Antibody variants against a bacterial Activator of Hsp90 ATPase homologue

The surface this antibody Fv covers includes the target's C-terminal helix, a second helix, and neighboring strands and loops, with nonpolar side chains lying among charged ones. The target is a bacterial Activator of Hsp90 ATPase homologue 1/2-like C-terminal domain-containing protein. All structures and binding effects described here are computed, and none is measured.

Target sequence: MAPTYRQERGFRLTRMLDAPPEVVWRAWTEPRYLDWFFNPGTRPDHATTVDLRVGGTWRQHMVETAERHYMTGGIYREIVPNRRLVFSWGASGGWPDTDDGNGPQVTVELTPVGERTRMDVALHLPDQLSQAEVEAWLDKGIEPGMAMTIDRLVEKLAAG

Starting antibody: VH: QVQLVQSGAEVKKPGASVKVSCKASGYTSNSLATEWVRQAPRQGLEWMGEIYPNTGKTRLNQKFKDRVTMTRDTSTSTVYMELSSLRSEDTAVYYCARPDDEDDGKYWGQGTLVTVSS VL: DIVMTQTPLSLSVTPGQPASISCRSSQSVVNEFGYTRLYWYLHKPGQPPQLLIYEVSNRASGVPDRFSGSGSGTDFTLKISRVEAEDVGVYYCMQRLEGTRTFGGGTKVEIK

Here is the predicted structure of the unmutated complex.
């Protein structure tokens, strides 16, 4: 079982990836390589966009079912090529709203291990939420959902 | 220190199945695959496939896809490779392997000889 | 499936002399990220296979610098600049494009 750690205001997931950090970085930052972020069995209607700079935005169309789909996105906060990516996350028509900037923060850290990468993905819920609100959100399953999402990346990179 | 211990040698008739186990001891990342490779007498290495212990998902060599099944038991840190409809050319030593989490090396099992004869 | 063809099938080499092993893939082994998924292994009797070279030309940890890999497209070469007694064994090229692996037929290197 891949290690996960629930923390006071979020969680951290660790995965070993069968690719070097440069490849993992491109899979997180280049729109043509972000297909692993889509829900299985559906295709987005809108092109994924990435403005990869501090303060730049990202947007990705998410399809949960044929009847439920929405735009996700956020703002890049830190960019250290091939090493560290920090961005906010939101969803159109839901909480947190896209471009809110006050939504959950995701931190991706990449550590080279031989020809492979150790990837740490951490999510931190906004500071304005009470601890009870944080726990309520974690109990809704955002950690298992993120784990399923990044396991698609693991599988994509193992293919080649 | 990781050690992979495989099940013992097997003698089988053509048409039978064999199931080889590979038990890991020590810490290993479950997001990297355990793979199976075989070597027939006086022949080269042949990759059979791999299984991801964390998800149970597999990737199989197309040559064996209809005859090989790979499974895992997370409670015992064991993966299995089952080869069905055995033929004499399936006589080989079967190895499991998995990546070293700290470098580009691998841990290998000791090998399991499977002999298929009438 | 991608077929890997090695030549020669065997080499008998005087110690201290160079050796060269050729590997040809039946199609490109370059992935969508531009990485060439070509590897070299050494299998010594009584030992597990040992990774020598990953991604065409990168030596694995602990591999002496007398081993070098090169090539592009579908043609790849492993060179041993000065063969030593411990280099005896069977050398395999291997590709892993799209996750599946296929090995070449192997090249046996012996000391004469």
């Amino acid at each position: 079982m891949a290690p996960t750690y629930r923390q006071e205001r979020g969680f951290r997931l660790t995965r070993m990836l069968d690719a070097p950090p440069e490849v993992v970085w491109r899979a997180w930052t280049e729109p043509r390589y972000l297909d692993w972020f889509f829900n299985p069995g559906t295709r987005p209607d809108h092109a994924t966009t990435v403005d990869l700079r501090v303060g730049g935005t990202w947007r990705q169309h998410m399809v949960e079912t044929a009847e439920r789909h929405y735009m996700t996105g956020g703002i890049y906060r830190e960019i250290v090529p091939n090493r560290r990516l920090v961005f906010s996350w939101g969803a159109s028509g839901g909480w947190p709203d896209t471009d809110d900037g006050n939504g959950p923060q995701v931190t991706v850290e990449l550590t080279p291990v031989g020809e492979r990468t150790r990837m740490d993905v951490a999510l931190h819920l906004p500071d304005q939420l009470s601890q009870a609100e944080v726990e309520a959100w974690l109990d809704k399953g955002i950690e298992p959902g993120m784990a399923m999402t990044i396991d698609r990346l693991v599988e994509k990179l193992a293919a080649g | 220190q990781v050690q992979l211990v495989q099940s013992g040698a097997e003698v089988k008739k053509p048409g039978a199945s064999v199931k080889v186990s590979c038990k890991a001891s020590g810490y290993t990342s479950n997001s990297l695959a355990t793979e199976w490779v075989r070597q027939a007498p006086r022949q080269g290495l042949e990759w059979m496939g791999e299984i991801y212990p964390n998800t149970g998902k597999t990737r199989l060599n197309q040559k064996f896809k209809d005859r090989v099944t790979m499974t895992r038991d997370t409670s015992t840190s064991t993966v299995y490779m089952e080869l069905s409809s055995l033929r004499s050319e399936d006589t080989a030593v079967y190895y499991c392997a998995r990546p070293d989490d700290e470098d580009d090396g691998k841990y290998w099992g000791q090998g399991t000889l499977v002999t298929v004869s009438s | 499936d991608i077929v890997m063809t090695q030549t020669p099938l065997s080499l008998s080499v005087t110690p201290g002399q160079p050796a060269s092993i050729s590997c040809r893939s039946s199609q490109s082994v370059v992935n969508e990220f531009g990485y060439t998924r070509l590897y070299w292994y050494l299998h010594k009797p009584g030992q597990p296979p040992q990774l020598l070279i990953y991604e065409v030309s990168n030596r694995a940890s602990g591999v002496p610098d007398r081993f070098s890999g090169s090539g592009s497209g579908t043609d790849f070469t492993l060179k041993i600049s000065r063969v030593e007694a411990e280099d005896v064994g069977v050398y395999y090229c291997m590709q892993r494009l799209e996750g599946t692996r296929t090995f070449g037929g192997g090249t046996k290197v012996e000391i004469k």

Numbering is sequential along each chain, and antibody residues are marked heavy or light. Each design is made from and compared with the baseline, the best design so far.

1. What does heavy L32E/Y52W do? Heavy L32 in CDR-H1 rests against target M16, D18 and R116, and heavy Y52 in CDR-H2 against target A158. The pair is predicted to be very harmful. No reliable pose emerges, but glutamate would put a negative charge beside target D18, and tryptophan may crowd the helix.

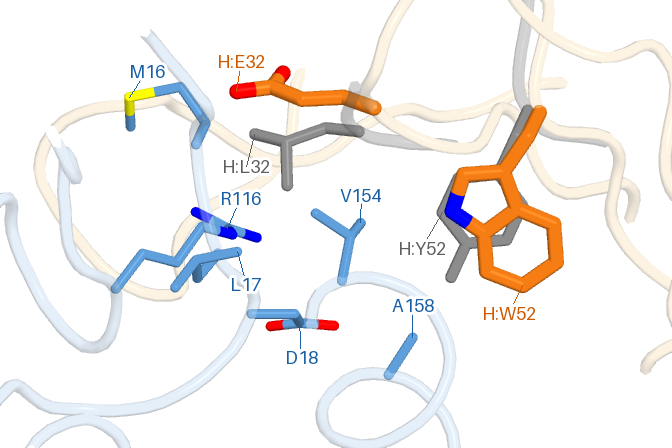
Heavy L32E/Y52W overlaid on the earlier pose, with old side chains gray, new ones orange and target M16, L17, D18, R116, V154 and A158 blue. Throughout, dashed lines are the polar contacts of just the one model drawn; only those that persist from model to model count as bonds in the text.

2. How does heavy N54L/G105Y fare? Heavy N54 in CDR-H2 only grazes target D151, and heavy G105 in CDR-H3 has no consistent contact. The change is computed to be unfavorable, and its pose is uncertain. Leucine may suit an acidic neighbor poorly, or CDR-H3 may need glycine's flexibility.

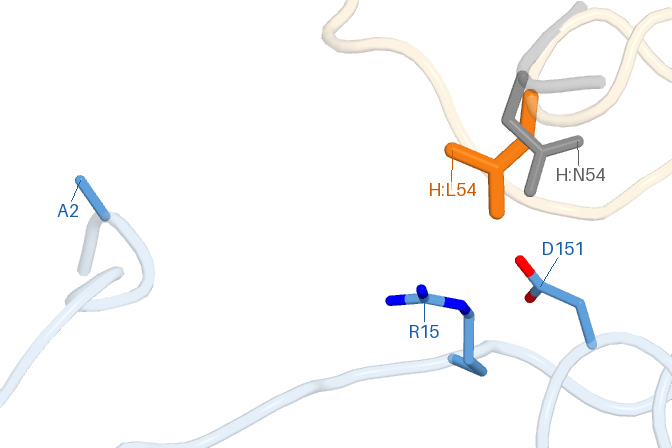
Heavy N54L with target A2, R15 and D151.

3. What follows from heavy Y52F with light R96K? Heavy Y52 touches target A158, while light R96 in CDR-L3 forms a salt bridge with target D18. This design is predicted to improve binding and becomes the baseline. Lysine keeps the bridge, and phenylalanine lies against target V154, E155 and A158. Heavy R59 and light R101 gain hydrogen bonds to the backbone of target E155 and A158, respectively, while light Y39 loses its bond to target E115. Removing the hydroxyl may let the ring settle against the helix, though neither mutation is tested alone.

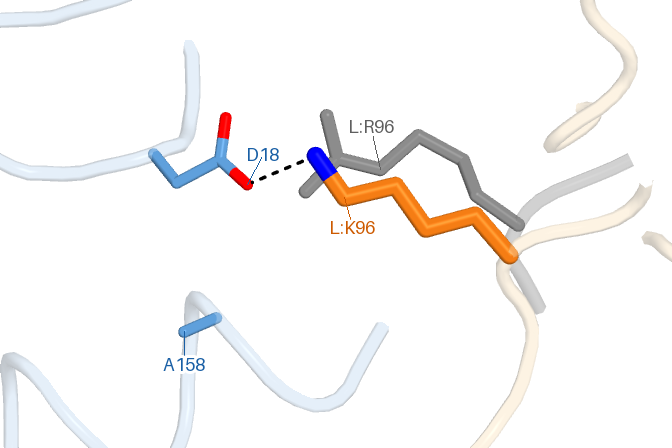
Light R96K with target D18 and A158.

4. What is the effect of heavy R59V/E102I? Heavy R59 in CDR-H2 hydrogen-bonds to the backbone of target E155 and touches A159, while heavy E102 in CDR-H3 brushes target V113. The combination is predicted to be strongly deleterious. Valine makes no lasting contact, isoleucine still only brushes target V113, and light R101 loses its bond to target A158. Valine probably lacks the reach and hydrogen-bond donors to hold the end of the helix.

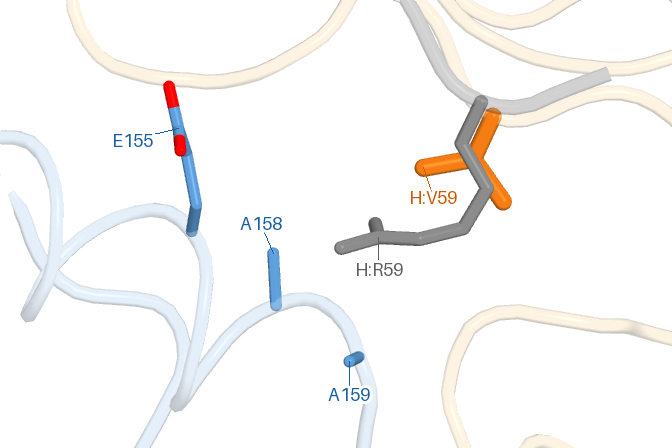
Heavy R59V with target E155, A158 and A159.

5. How does heavy S31N with light F33Y compare? Heavy S31 in CDR-H1 touches target R15 and hydrogen-bonds to the M16 backbone. Light F33 in CDR-L1 sits among target V23, R26, Y33 and L157, its backbone bonded to R26. Together the mutations are predicted to impair binding severely. There is no dependable pose to explain this, although both sites may have little room for added polar atoms.

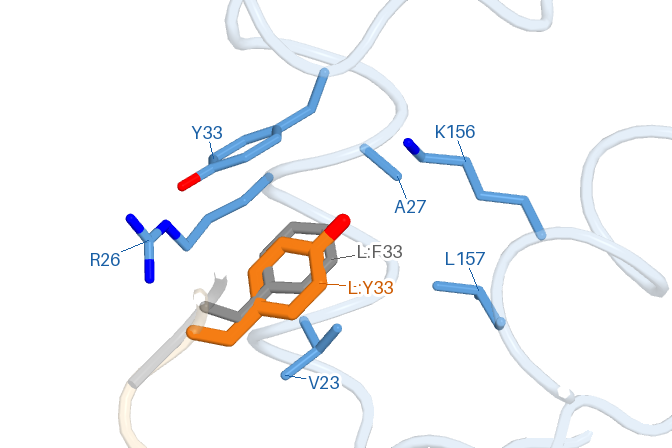
Light F33Y with target V23, R26, A27, Y33, K156 and L157.

6. What happens with heavy D104N and light Y35F? Heavy D104 in CDR-H3 skims target G114, E115 and R116, and light Y35 in CDR-L1 leans on target P20 and V23. The result is computed to be highly unfavorable. Phenylalanine keeps both partners and asparagine rests against target E115, so the contacts do not explain the loss.

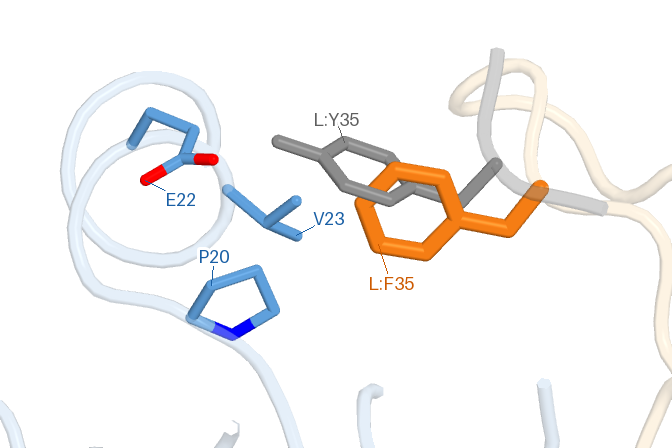
Light Y35F with target P20, E22 and V23.

7. What does light R37H/E98N do? Light R37 in CDR-L1 has only glancing contact with target D18 and G160, and light E98 in CDR-L3 shares a backbone hydrogen bond with target A159. The pair is predicted to be beneficial and is carried forward. Histidine settles against target G160, and asparagine preserves the backbone bond. A compact ring may fit the target's chain end better, or removing an acid may ease repulsion from the terminal carboxylate.

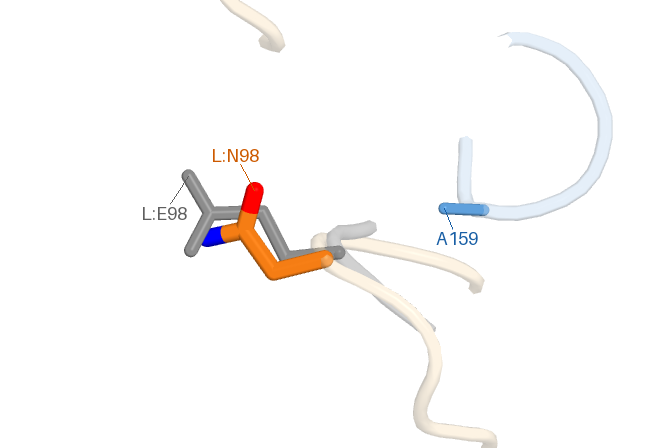
Light E98N with target A159.

8. What comes of heavy S31R with light E32D? Heavy S31 contacts target R15 and the M16 backbone. Light E32 in CDR-L1 forms a salt bridge with target K156 and meets target Y33 through packing and a backbone hydrogen bond. This design is predicted to be very harmful, and its placement is unresolved. Arginine could be crowded or repelled by target R15, and aspartate may be too short for the bridge.

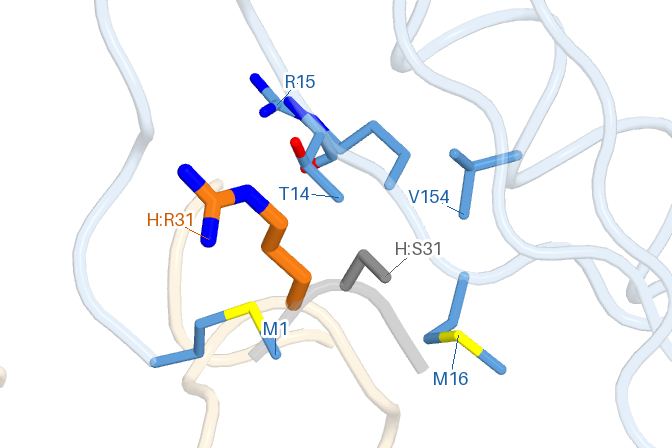
Heavy S31R overlaid on the earlier pose, with target M1, T14, R15, M16 and V154.

9. How do heavy D103N and light G99L fare? Both original residues hydrogen-bond through their backbones, heavy D103 in CDR-H3 to target R116 and light G99 in CDR-L3 to target A159. The mutations are predicted to impair binding greatly, with no trustworthy pose. Backbone bonds depend on loop shape, which replacing a glycine or removing a charge could disturb.

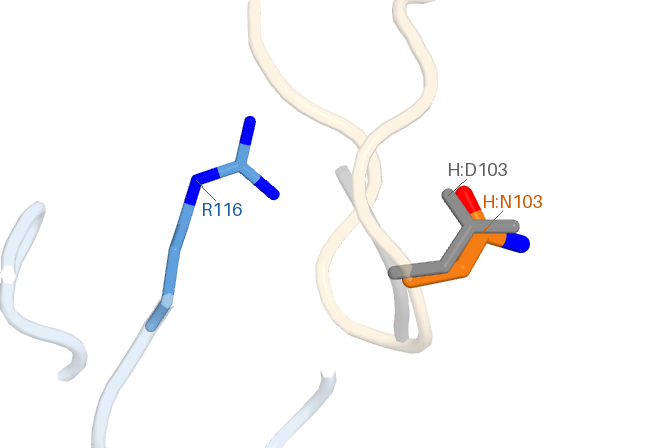
Heavy D103N with target R116.

10. What if heavy G105H accompanies light F33Y? Heavy G105 now grazes target R116, and light F33 lies among target V23, R26, Y33 and L157. The design is predicted to be deleterious. Histidine finds no stable partner, while tyrosine keeps the ring's neighbors but loses the backbone bond to target R26. As design 5 also suggests, a hydroxyl may fit poorly here, though the heavy mutations could account for either result.

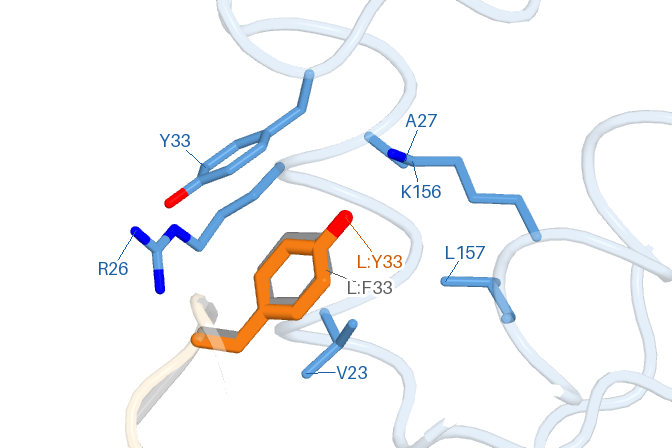
Light F33Y among target V23, R26, A27, Y33, K156 and L157.

11. What is the effect of heavy E102I with light H37S? Heavy E102 lightly touches target V113, and light H37 rests on target G160. The change is computed to be unfavorable. Isoleucine gains a backbone bond with target G114, serine bonds to the backbone of target G160, and light F33 reaches target A27. However, heavy D104 and light R101 lose their bonds to the backbone of target E115 and A158, respectively, which may outweigh the gains.

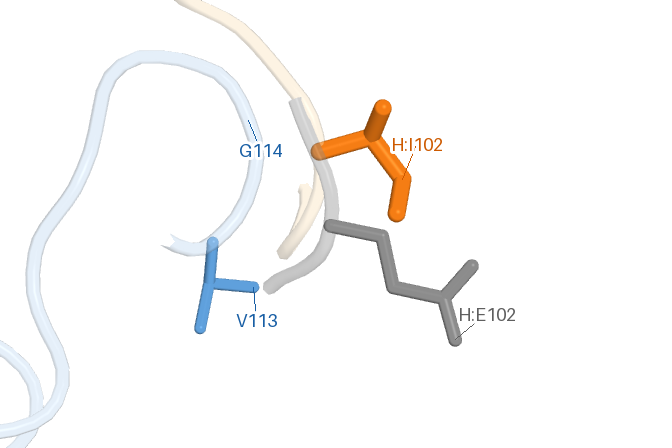
Heavy E102I with target V113 and G114, the earlier antibody overlaid on the new pose.

12. How does heavy T55H/R59Y compare? Heavy T55 in CDR-H2 lies against target D151, and heavy R59 engages target A159 and the E155 backbone. The pair is predicted to be strongly deleterious and yields no reliable pose. Read alongside design 4, this suggests that the arginine's long, positively charged side chain is hard to replace.

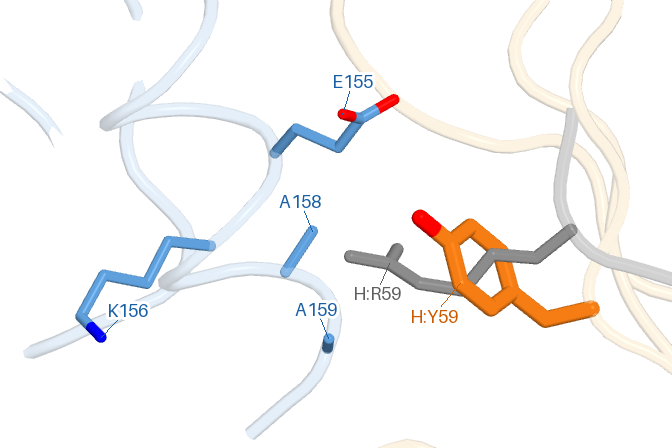
Heavy R59Y with target E155, K156, A158 and A159.

13. What does heavy T28S/S31M do in CDR-H1? Heavy T28 has no regular target contact, whereas heavy S31 meets target R15 and the M16 backbone. The design is predicted to impair binding sharply. Methionine touches target A2 and R15 without the hydrogen bond, and heavy S28 stays unengaged. Heavy T55 leaves target D151, while light F33 gains target A27. With designs 5 and 8, this points to a need for a small hydrogen-bonding residue at heavy 31.

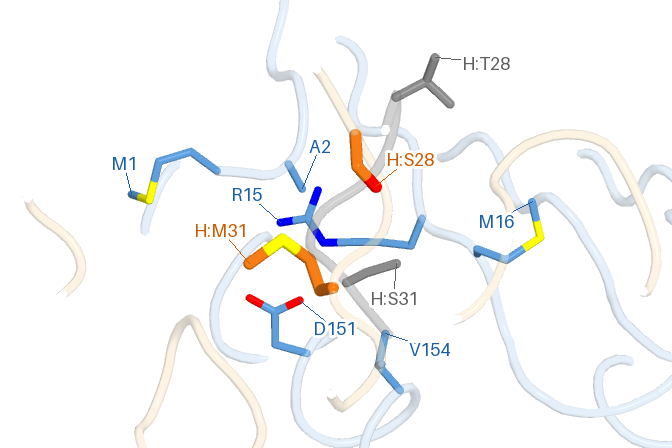
Heavy T28S/S31M with target M1, A2, R15, M16, D151 and V154.

14. What follows from heavy L32I with light F33I? Heavy L32 lies along target M16, L17 and D18, and light F33 contacts target V23, R26, Y33 and L157. The outcome is computed to be highly unfavorable, and the new contacts cannot be assigned. Both positions remain nonpolar, so shape probably matters: isoleucine branches close to the backbone and offers no flat ring.

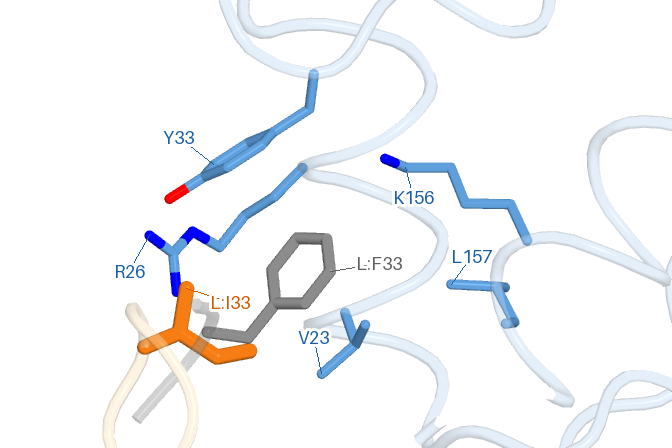
Light F33I overlaid on the earlier pose, with target V23, R26, Y33, K156 and L157.

15. What happens when heavy T55H joins light Y35I? Heavy T55 touches target D151, and light Y35 covers target P20 and V23. The pair is predicted to be roughly neutral, and the baseline stays. Histidine keeps target D151 and adds packing and a hydrogen bond with E155, while light F33 gains target A27. Isoleucine loses target P20, and heavy D104 lets go of target G114 and E115. Gains and losses may cancel. Histidine's tolerance here makes heavy R59Y the likelier problem in design 12.

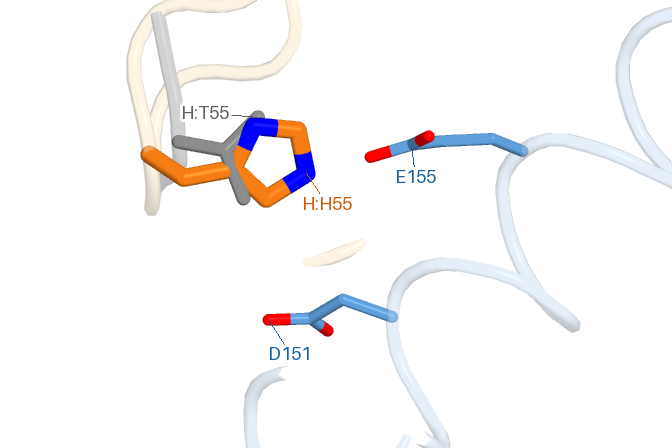
Heavy T55H with target D151 and E155.

16. How does heavy K57T/D104E fare? Heavy K57 in CDR-H2 forms a salt bridge with target E155. Heavy D104 touches target G114 and E115 and bonds to the latter's backbone. The mutations are predicted to be helpful and enter the baseline. Heavy T57 and T55 both now hydrogen-bond to target E155, while heavy E104 retains only packing against target E115. Short hydroxyl side chains may hold target E155 better than a flexible lysine, but the two mutations' effects cannot be separated.

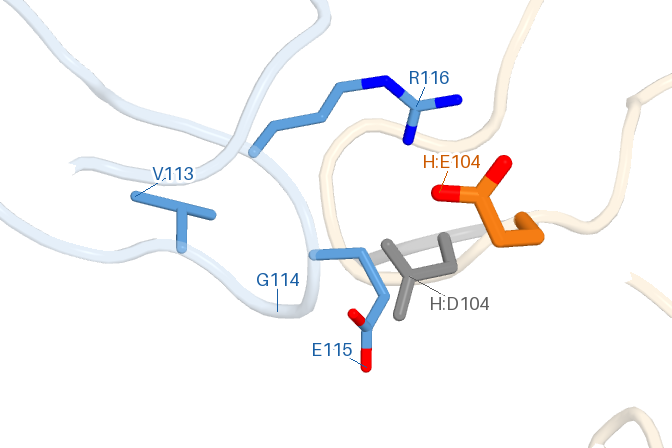
Heavy D104E with target V113, G114, E115 and R116.

Design 16 is the best overall, combining heavy Y52F/K57T/D104E with light R37H/R96K/E98N. Its interface is modelled with confidence, and it is predicted to bind far better than the starting antibody.

Its sequence: VH: QVQLVQSGAEVKKPGASVKVSCKASGYTSNSLATEWVRQAPRQGLEWMGEIFPNTGTTRLNQKFKDRVTMTRDTSTSTVYMELSSLRSEDTAVYYCARPDDEDEGKYWGQGTLVTVSS VL: DIVMTQTPLSLSVTPGQPASISCRSSQSVVNEFGYTHLYWYLHKPGQPPQLLIYEVSNRASGVPDRFSGSGSGTDFTLKISRVEAEDVGVYYCMQKLNGTRTFGGGTKVEIK

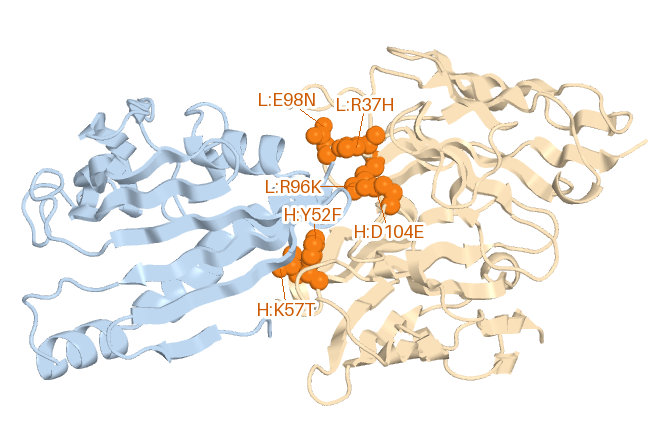
The whole final complex, with the target pale blue, the antibody pale orange and side chains that differ from the start as orange spheres.

Because the mutations come in pairs, preferences at single positions are inferences. Along the target's C-terminal helix, the predictions favor phenylalanine at heavy 52, hydrogen-bond donors for target E155 at heavy 55 and 57, and arginine at heavy 59 to reach the backbone. Around the chain end, they favor histidine at light 37, a neutral amide at light 98 and glycine at light 99, with light K96 pairing with target D18 and light R101 bonding to target A158.

On the strand around target M16, the predictions favor a small serine at heavy 31 and leucine at heavy 32. Between the helices they favor phenylalanine at light 33, beside a glutamate at light 32 that reaches target K156. They argue against enlarging heavy S31, replacing heavy R59, placing an acid near target D18, or adding bulk at light G99 or heavy G105. Even conservative replacements call for care at heavy 32 and light 33, where predicted binding appears to depend on exact shape.